Student: The target is a bacterial toxin, with this sequence: MPRFHLTRAAADDLTAIFLEGIEQFGLPQADAYHEGLSAIFAFLADYPHAARLREEISPPVRVHPYKAHLVIYDVGNEGEVIILRVRHGREDWTSSNYDG

The starting nanobody, numbered sequentially along its chain, is: QVQLQESGGGLVQPGGSLRLSCAASGFTFGTLYSSWVRQAPGEGREWVSVIFGADGATYYVDSVKGRFTIARDNVKNTLYLLMDSLKSDDTAVYYCAKRDMGSSAGSALYWGQGTQVTVSS

Tutor: All structures and binding effects here are computational predictions, with no experimental measurement behind them.

Student: The first round makes Y33F, V50L, R99G and G106V in the binder. What happens?

Tutor: These changes are expected to reduce affinity greatly, and no reliable binding pose emerges. In the starting binder, Tyr33 in CDR1 hydrogen-bonds to target Asp46, and Arg99 in CDR3 forms a salt bridge with it. Phenylalanine lacks the hydroxyl and glycine the charge, so that carboxylate probably loses both partners. Leucine may also disturb the fit of binder Val50 against target Phe43, while binder Gly106 has no steady contact to lose.

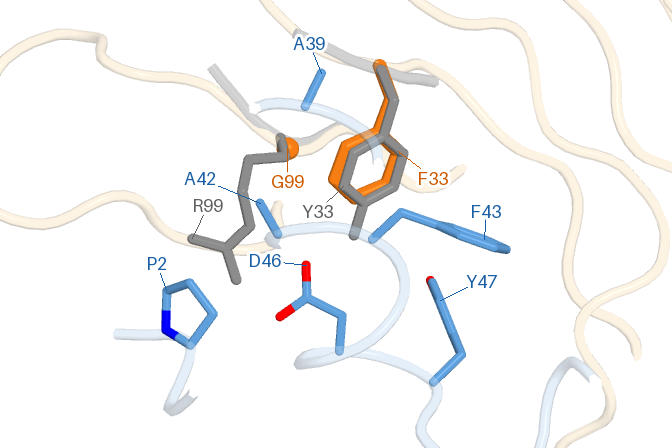
Y33F and R99G are overlaid on the earlier pose near target Pro2, Phe43, Asp46 and Tyr47, with old side chains gray, new ones orange and target residues blue. Only one of the repeated predictions is pictured each time, with dashes for its possible hydrogen bonds; the text follows the consensus of the predictions, so the two can differ.

Student: What about A54S in CDR2 with D100A in CDR3?

Tutor: The pair is predicted to stabilize the complex and becomes the reference, the design that further changes build on. Binder Ala54 only grazes target Ala32, whereas serine also brushes Glu35, Gly36 and Tyr66. Position 100 makes no steady contact before or after. A small hydroxyl may suit this partly polar patch, but such faint contacts do not establish which change helps.

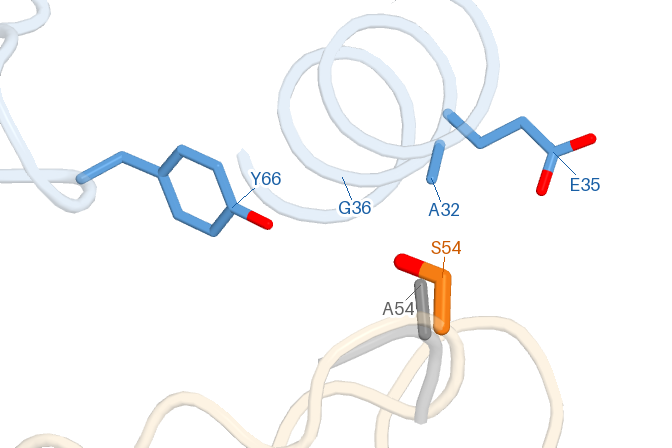
A54S is shown beside target Ala32, Glu35, Gly36 and Tyr66.

Student: How do F52L, S54K, D55S and R99T fare?

Tutor: Together they are expected to reduce affinity. Binder Asp55 hydrogen-bonds to target Tyr66 and pairs with Lys67, but serine hardly reaches either. In the binder, Thr99 offers target Asp46 a hydrogen bond in place of a salt bridge, Leu52 trades target Phe43 for Gly36, and Lys54 meets target Glu35. The lost charge pairs plausibly outweigh the new contacts.

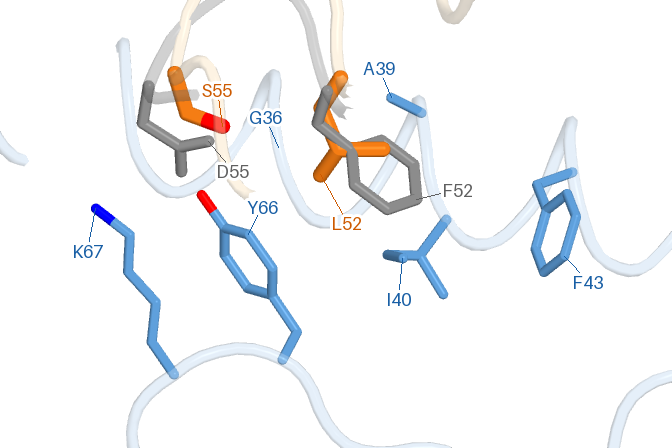
F52L and D55S appear with target Gly36, Ala39, Ile40, Phe43, Tyr66 and Lys67.

Student: And Y33H, S54T, Y59F and R99H?

Tutor: This set is predicted to destabilize the complex severely, leaving no dependable pose. Histidines at 33 and 99 are shorter and mostly uncharged, so they may serve target Asp46 poorly. Binder Tyr59, in CDR2, lies against target His64, Pro65 and Tyr66 and hydrogen-bonds to the Lys67 backbone, a bond that a phenylalanine side chain cannot make.

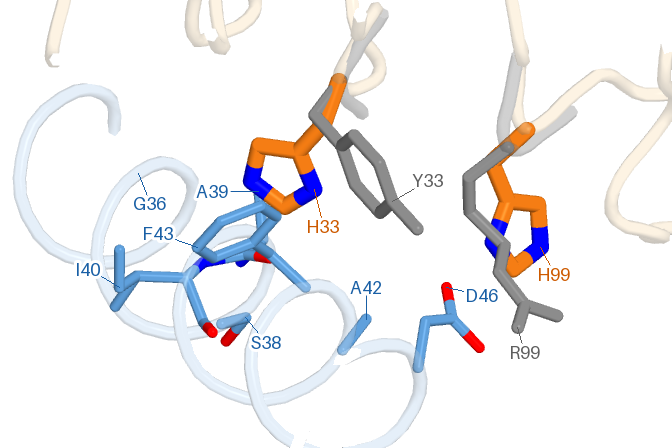
Y33H and R99H are superimposed on the earlier pose near target Ala42, Phe43 and Asp46.

Student: What comes of F52I with Y59N?

Tutor: It is expected to enhance affinity, and both changes enter the reference. Binder Ile52 keeps the hydrophobic contact with Ala39 and Ile40 on the target helix, giving up Phe43 and Tyr66. Binder Asn59 covers less of the target strand than tyrosine but hydrogen-bonds to its His64, and binder Ala57 now rests on target Tyr66. The smaller side chains may let CDR2 settle better, though their effects cannot be separated.

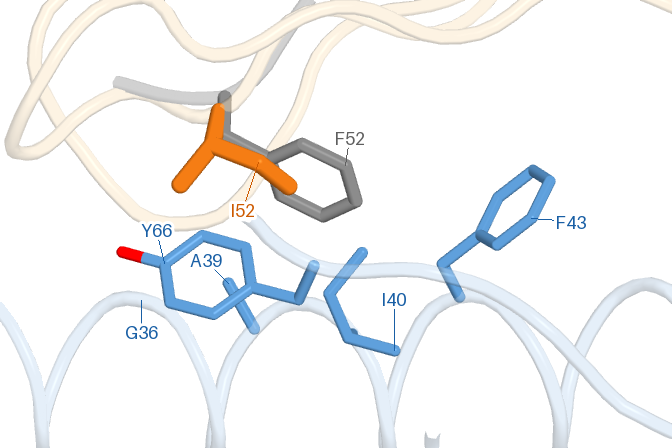
F52I is shown among target Gly36, Ala39, Ile40, Phe43 and Tyr66.

Student: Suppose those positions change again, with I52M and N59Q?

Tutor: That is expected to reduce affinity sharply. The binder cannot be placed with confidence, so its new contacts are unknown. Both side chains are longer and more flexible, which might spoil the fit against target Ala39 and Ile40 and the hydrogen bond to His64.

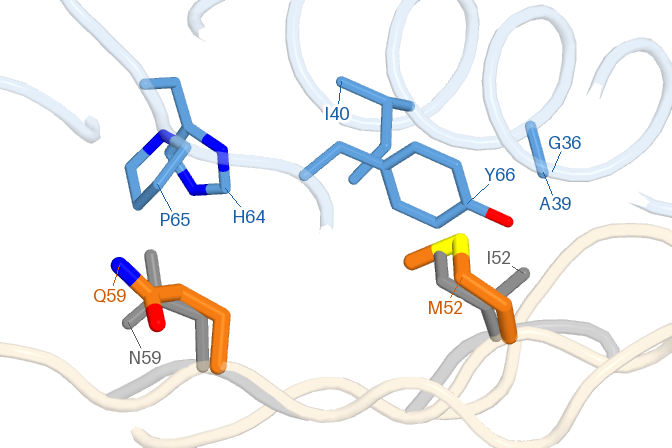
I52M and N59Q appear near target Ala39, Ile40, His64 and Tyr66.

Student: The next round combines S35V, I52F, S54T and R99N. What is the result?

Tutor: The combination is predicted to destabilize the complex greatly. Valine removes the hydrogen bond from binder Ser35 to target Tyr47. Binder Ser54, which in this reference bonds to the target backbone at Ala32 and Gly36, becomes a threonine that merely skims Glu35. Binder Asn99 hydrogen-bonds to target Asp46 without pairing charges. The wider reach of binder Phe52, to target Phe43 and His64, apparently cannot compensate.

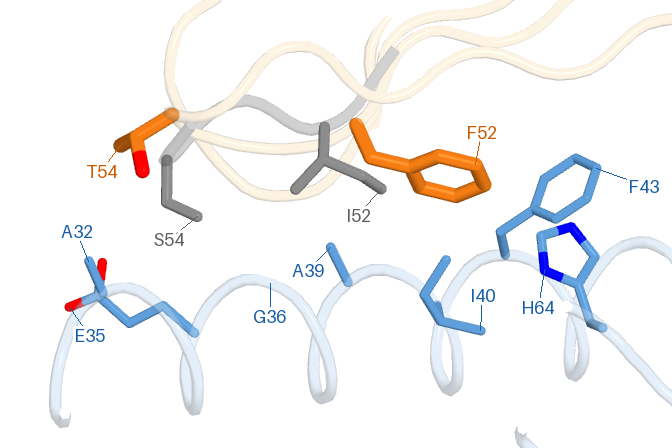
I52F and S54T are drawn with target Ala32, Glu35, Gly36, Phe43 and His64.

Student: What do Y33E, D55I, N59D and R99N do?

Tutor: They are expected to reduce affinity drastically, with no credible pose. Glutamate at 33 would put a negative charge near target Asp46 just as the binder's positive Arg99 disappears, so repulsion is a plausible cause. Isoleucine at 55 also cannot replace aspartate's polar bonds to target Tyr66 and Lys67.

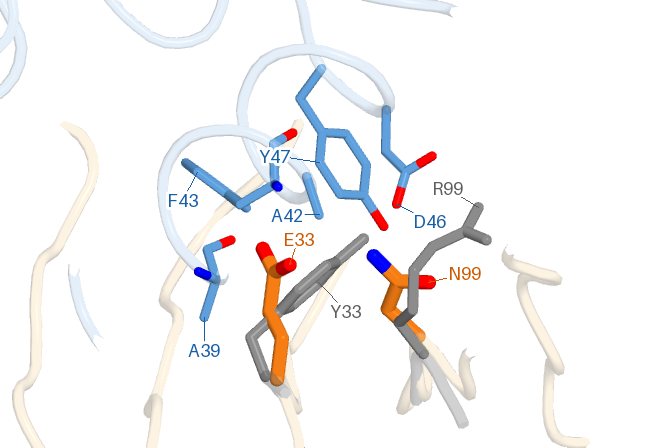
Y33E and R99N are laid over the earlier pose beside target Phe43, Asp46 and Tyr47.

Student: How about I52M, S54A, D55Y and L109N?

Tutor: These are predicted to destabilize the complex strongly, and the binding geometry is unresolved. Alanine removes the hydroxyl at 54, tyrosine puts a bulky neutral ring where aspartate pairs with target Lys67, and asparagine replaces a CDR3 leucine that leans on target Asp46. Any of these, or the methionine, could contribute.

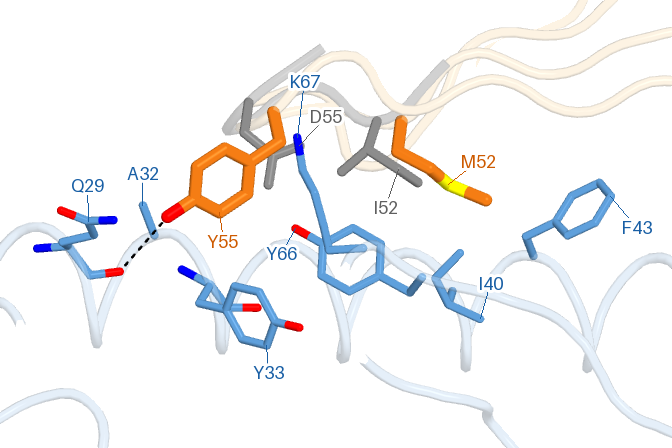
D55Y and I52M are shown with target Ala32, Ile40, Phe43, Tyr66 and Lys67.

Student: And L32W, Y33F, S35K and D55S?

Tutor: This group is expected to reduce affinity steeply, again without a trustworthy pose. The binder gives up the groups that hydrogen-bond to target Asp46, Tyr47 and Tyr66. Its Leu32 only brushes target Ala39, and the larger tryptophan, along with lysine at 35, may crowd CDR1 against the helix.

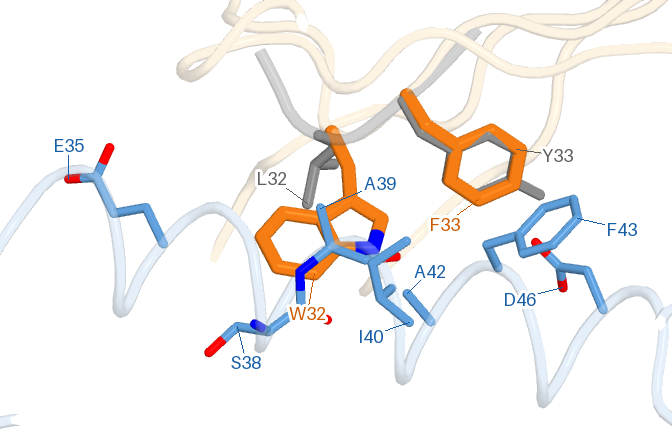
Y33F and L32W are overlaid on the earlier pose near target Ala39, Ala42, Phe43 and Asp46.

Student: What follows from I52F, A57I, A100G and G102T?

Tutor: They are predicted to destabilize the complex. Binder Phe52 adds contacts with target Phe43 and His64, and binder Ile57 touches target Tyr66 and Lys67 as alanine does. Neither CDR3 position makes steady contact. Meanwhile, binder Asp55 and Asn59 lose their packing against target Tyr66 and His64 respectively, so the added bulk may displace its neighbors.

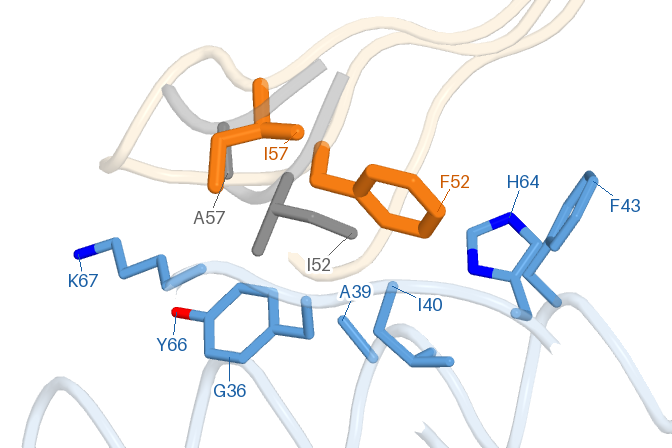
I52F and A57I appear among target Ile40, Phe43, His64, Tyr66 and Lys67.

Student: What if the changes are I52L and D55S?

Tutor: They are expected to reduce affinity by a wide margin, and no convincing pose is found. Serine cannot keep the salt bridge to target Lys67, and leucine's different branching may fit Ala39 and Ile40 less well. The same two residues do allow a pose in the third round, so their surroundings seem to matter.

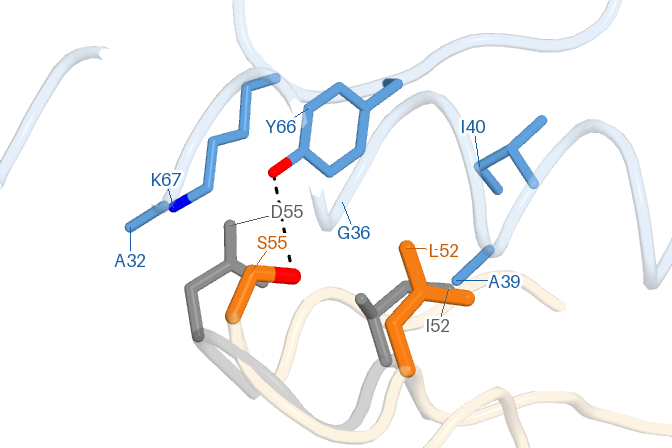
I52L and D55S are drawn near target Ala39, Ile40, Tyr66 and Lys67.

Student: How does D55T with N59H compare with the reference?

Tutor: It is predicted to destabilize the complex severely. Binder Thr55 keeps the hydrogen bond to target Tyr66 and reaches Ala32, but loses Lys67. Binder His59 lies against target His64 and Pro65, hydrogen-bonding to the Pro65 backbone instead of His64. Since both positions still form hydrogen bonds, the missing salt bridge is a likely cause, though it is not isolated.

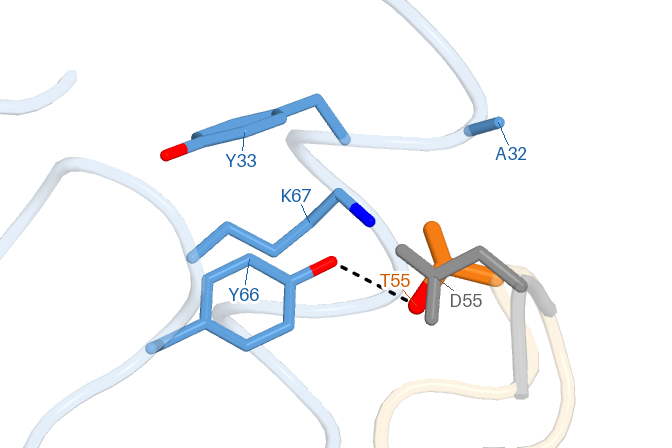
D55T is shown with the target's Ala32, Tyr33, Tyr66 and Lys67.

Student: What about Y33I and S35F, both in CDR1?

Tutor: The pair is expected to reduce affinity greatly, leaving the binder's placement uncertain. In the reference, binder Tyr33 nestles against target Phe43 and Tyr47 while bonding to Asp46, and binder Ser35 bonds to that same Tyr47. Neither new side chain can hydrogen-bond, and phenylalanine may be too large for serine's space.

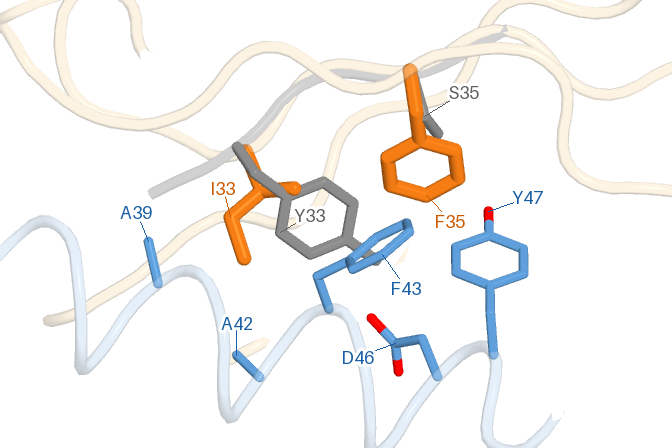
Y33I and S35F are superimposed on the earlier pose beside target Phe43, Asp46 and Tyr47.

Student: And I52F with A57I, this time on their own?

Tutor: They are still predicted to destabilize the complex, so the earlier loss does not require the CDR3 changes. Binder Phe52 again reaches target Phe43 and His64, position 57 keeps its partners, and binder Asn59 loses its packing against His64. The ring may compete with asparagine for room.

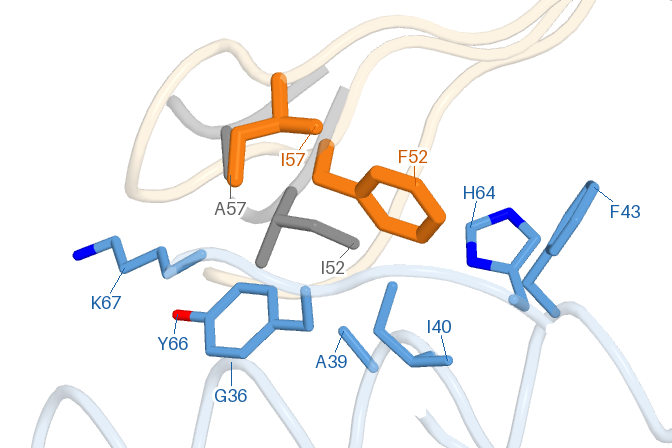
I52F and A57I are shown beside target Ala39, Phe43, His64, Tyr66 and Lys67.

Student: What happens with I52L and N59L?

Tutor: The two leucines are expected to reduce affinity. Binder Leu52 keeps target Ile40 but exchanges Ala39 for Tyr66, while binder Leu59 gives up the hydrogen bond to target His64 and turns to Phe43. Binder Tyr33 and Val37 also lose contact with target Tyr47. The new hydrophobic contacts seem not to repay those losses.

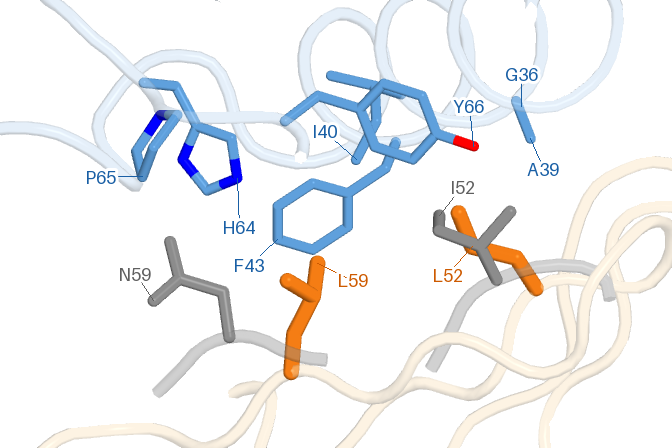
I52L and N59L appear with target Ala39, Ile40, Phe43, His64 and Tyr66.

Student: How do A57V, N59Y, M101Y and S107T fare?

Tutor: They are predicted to stabilize the complex, and all are carried forward. Binder Tyr59 spreads over target Ile40, His64 and Pro65 and hydrogen-bonds to the Pro65 backbone. Binder Val57 keeps alanine's contacts with target Tyr66 and Lys67, while positions 101 and 107 have no steady contact before or after. Tyrosine may fit better with isoleucine at 52 than with phenylalanine, but no single change can take the credit.

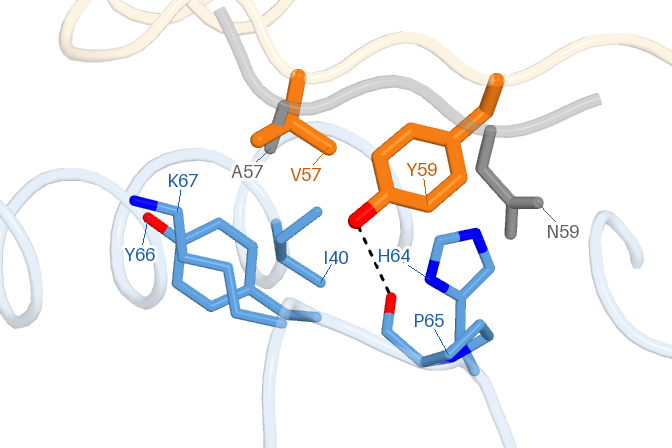
N59Y and A57V are drawn with target Ile40, His64, Pro65, Tyr66 and Lys67.

Student: Which design is best overall?

Tutor: It is this last reference: QVQLQESGGGLVQPGGSLRLSCAASGFTFGTLYSSWVRQAPGEGREWVSVIIGSDGVTYYVDSVKGRFTIARDNVKNTLYLLMDSLKSDDTAVYYCAKRAYGSSAGTALYWGQGTQVTVSS

It carries F52I, A54S, A57V, D100A, M101Y and S107T, with position 59 back at tyrosine. Together these are expected to enhance affinity greatly over the start, and the interface is modelled with confidence.

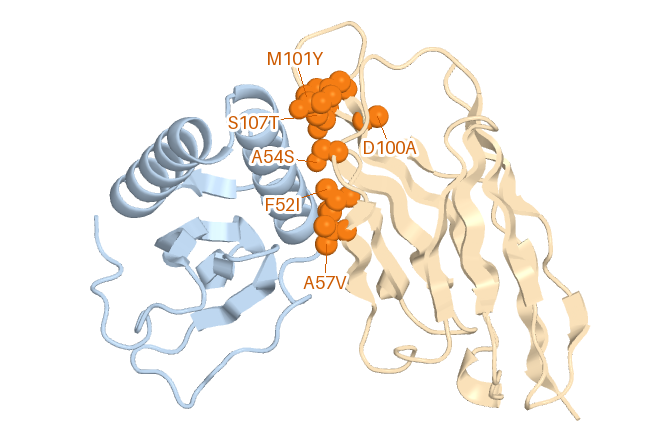
The whole final complex shows the target in pale blue, the binder in pale orange and side chains that differ from the start as orange spheres.

Student: So what does this target want from a binder?

Tutor: The predictions favor a hydrophobic center flanked by charge pairs. Binder Leu32, Val50, Ile52 and framework Trp47 cover the target surface around Ala39, Ile40 and Phe43. On one side, target Asp46 takes a hydrogen bond from binder Tyr33 and a salt bridge from binder Arg99. On the other, target Tyr66 and Lys67 favor aspartate at binder position 55, with small residues nearby, such as serine at 54 and alanine or valine at 57. At 59, tyrosine or asparagine hydrogen-bonds to the target strand, though the histidine variant suggests that such a bond alone is not enough.

The predictions argue against replacing binder Tyr33, Asp55 or Arg99, enlarging Ser35, or swapping Ile52 for leucine, methionine or phenylalanine. Because every round combines changes, these preferences are inferences from recurring patterns.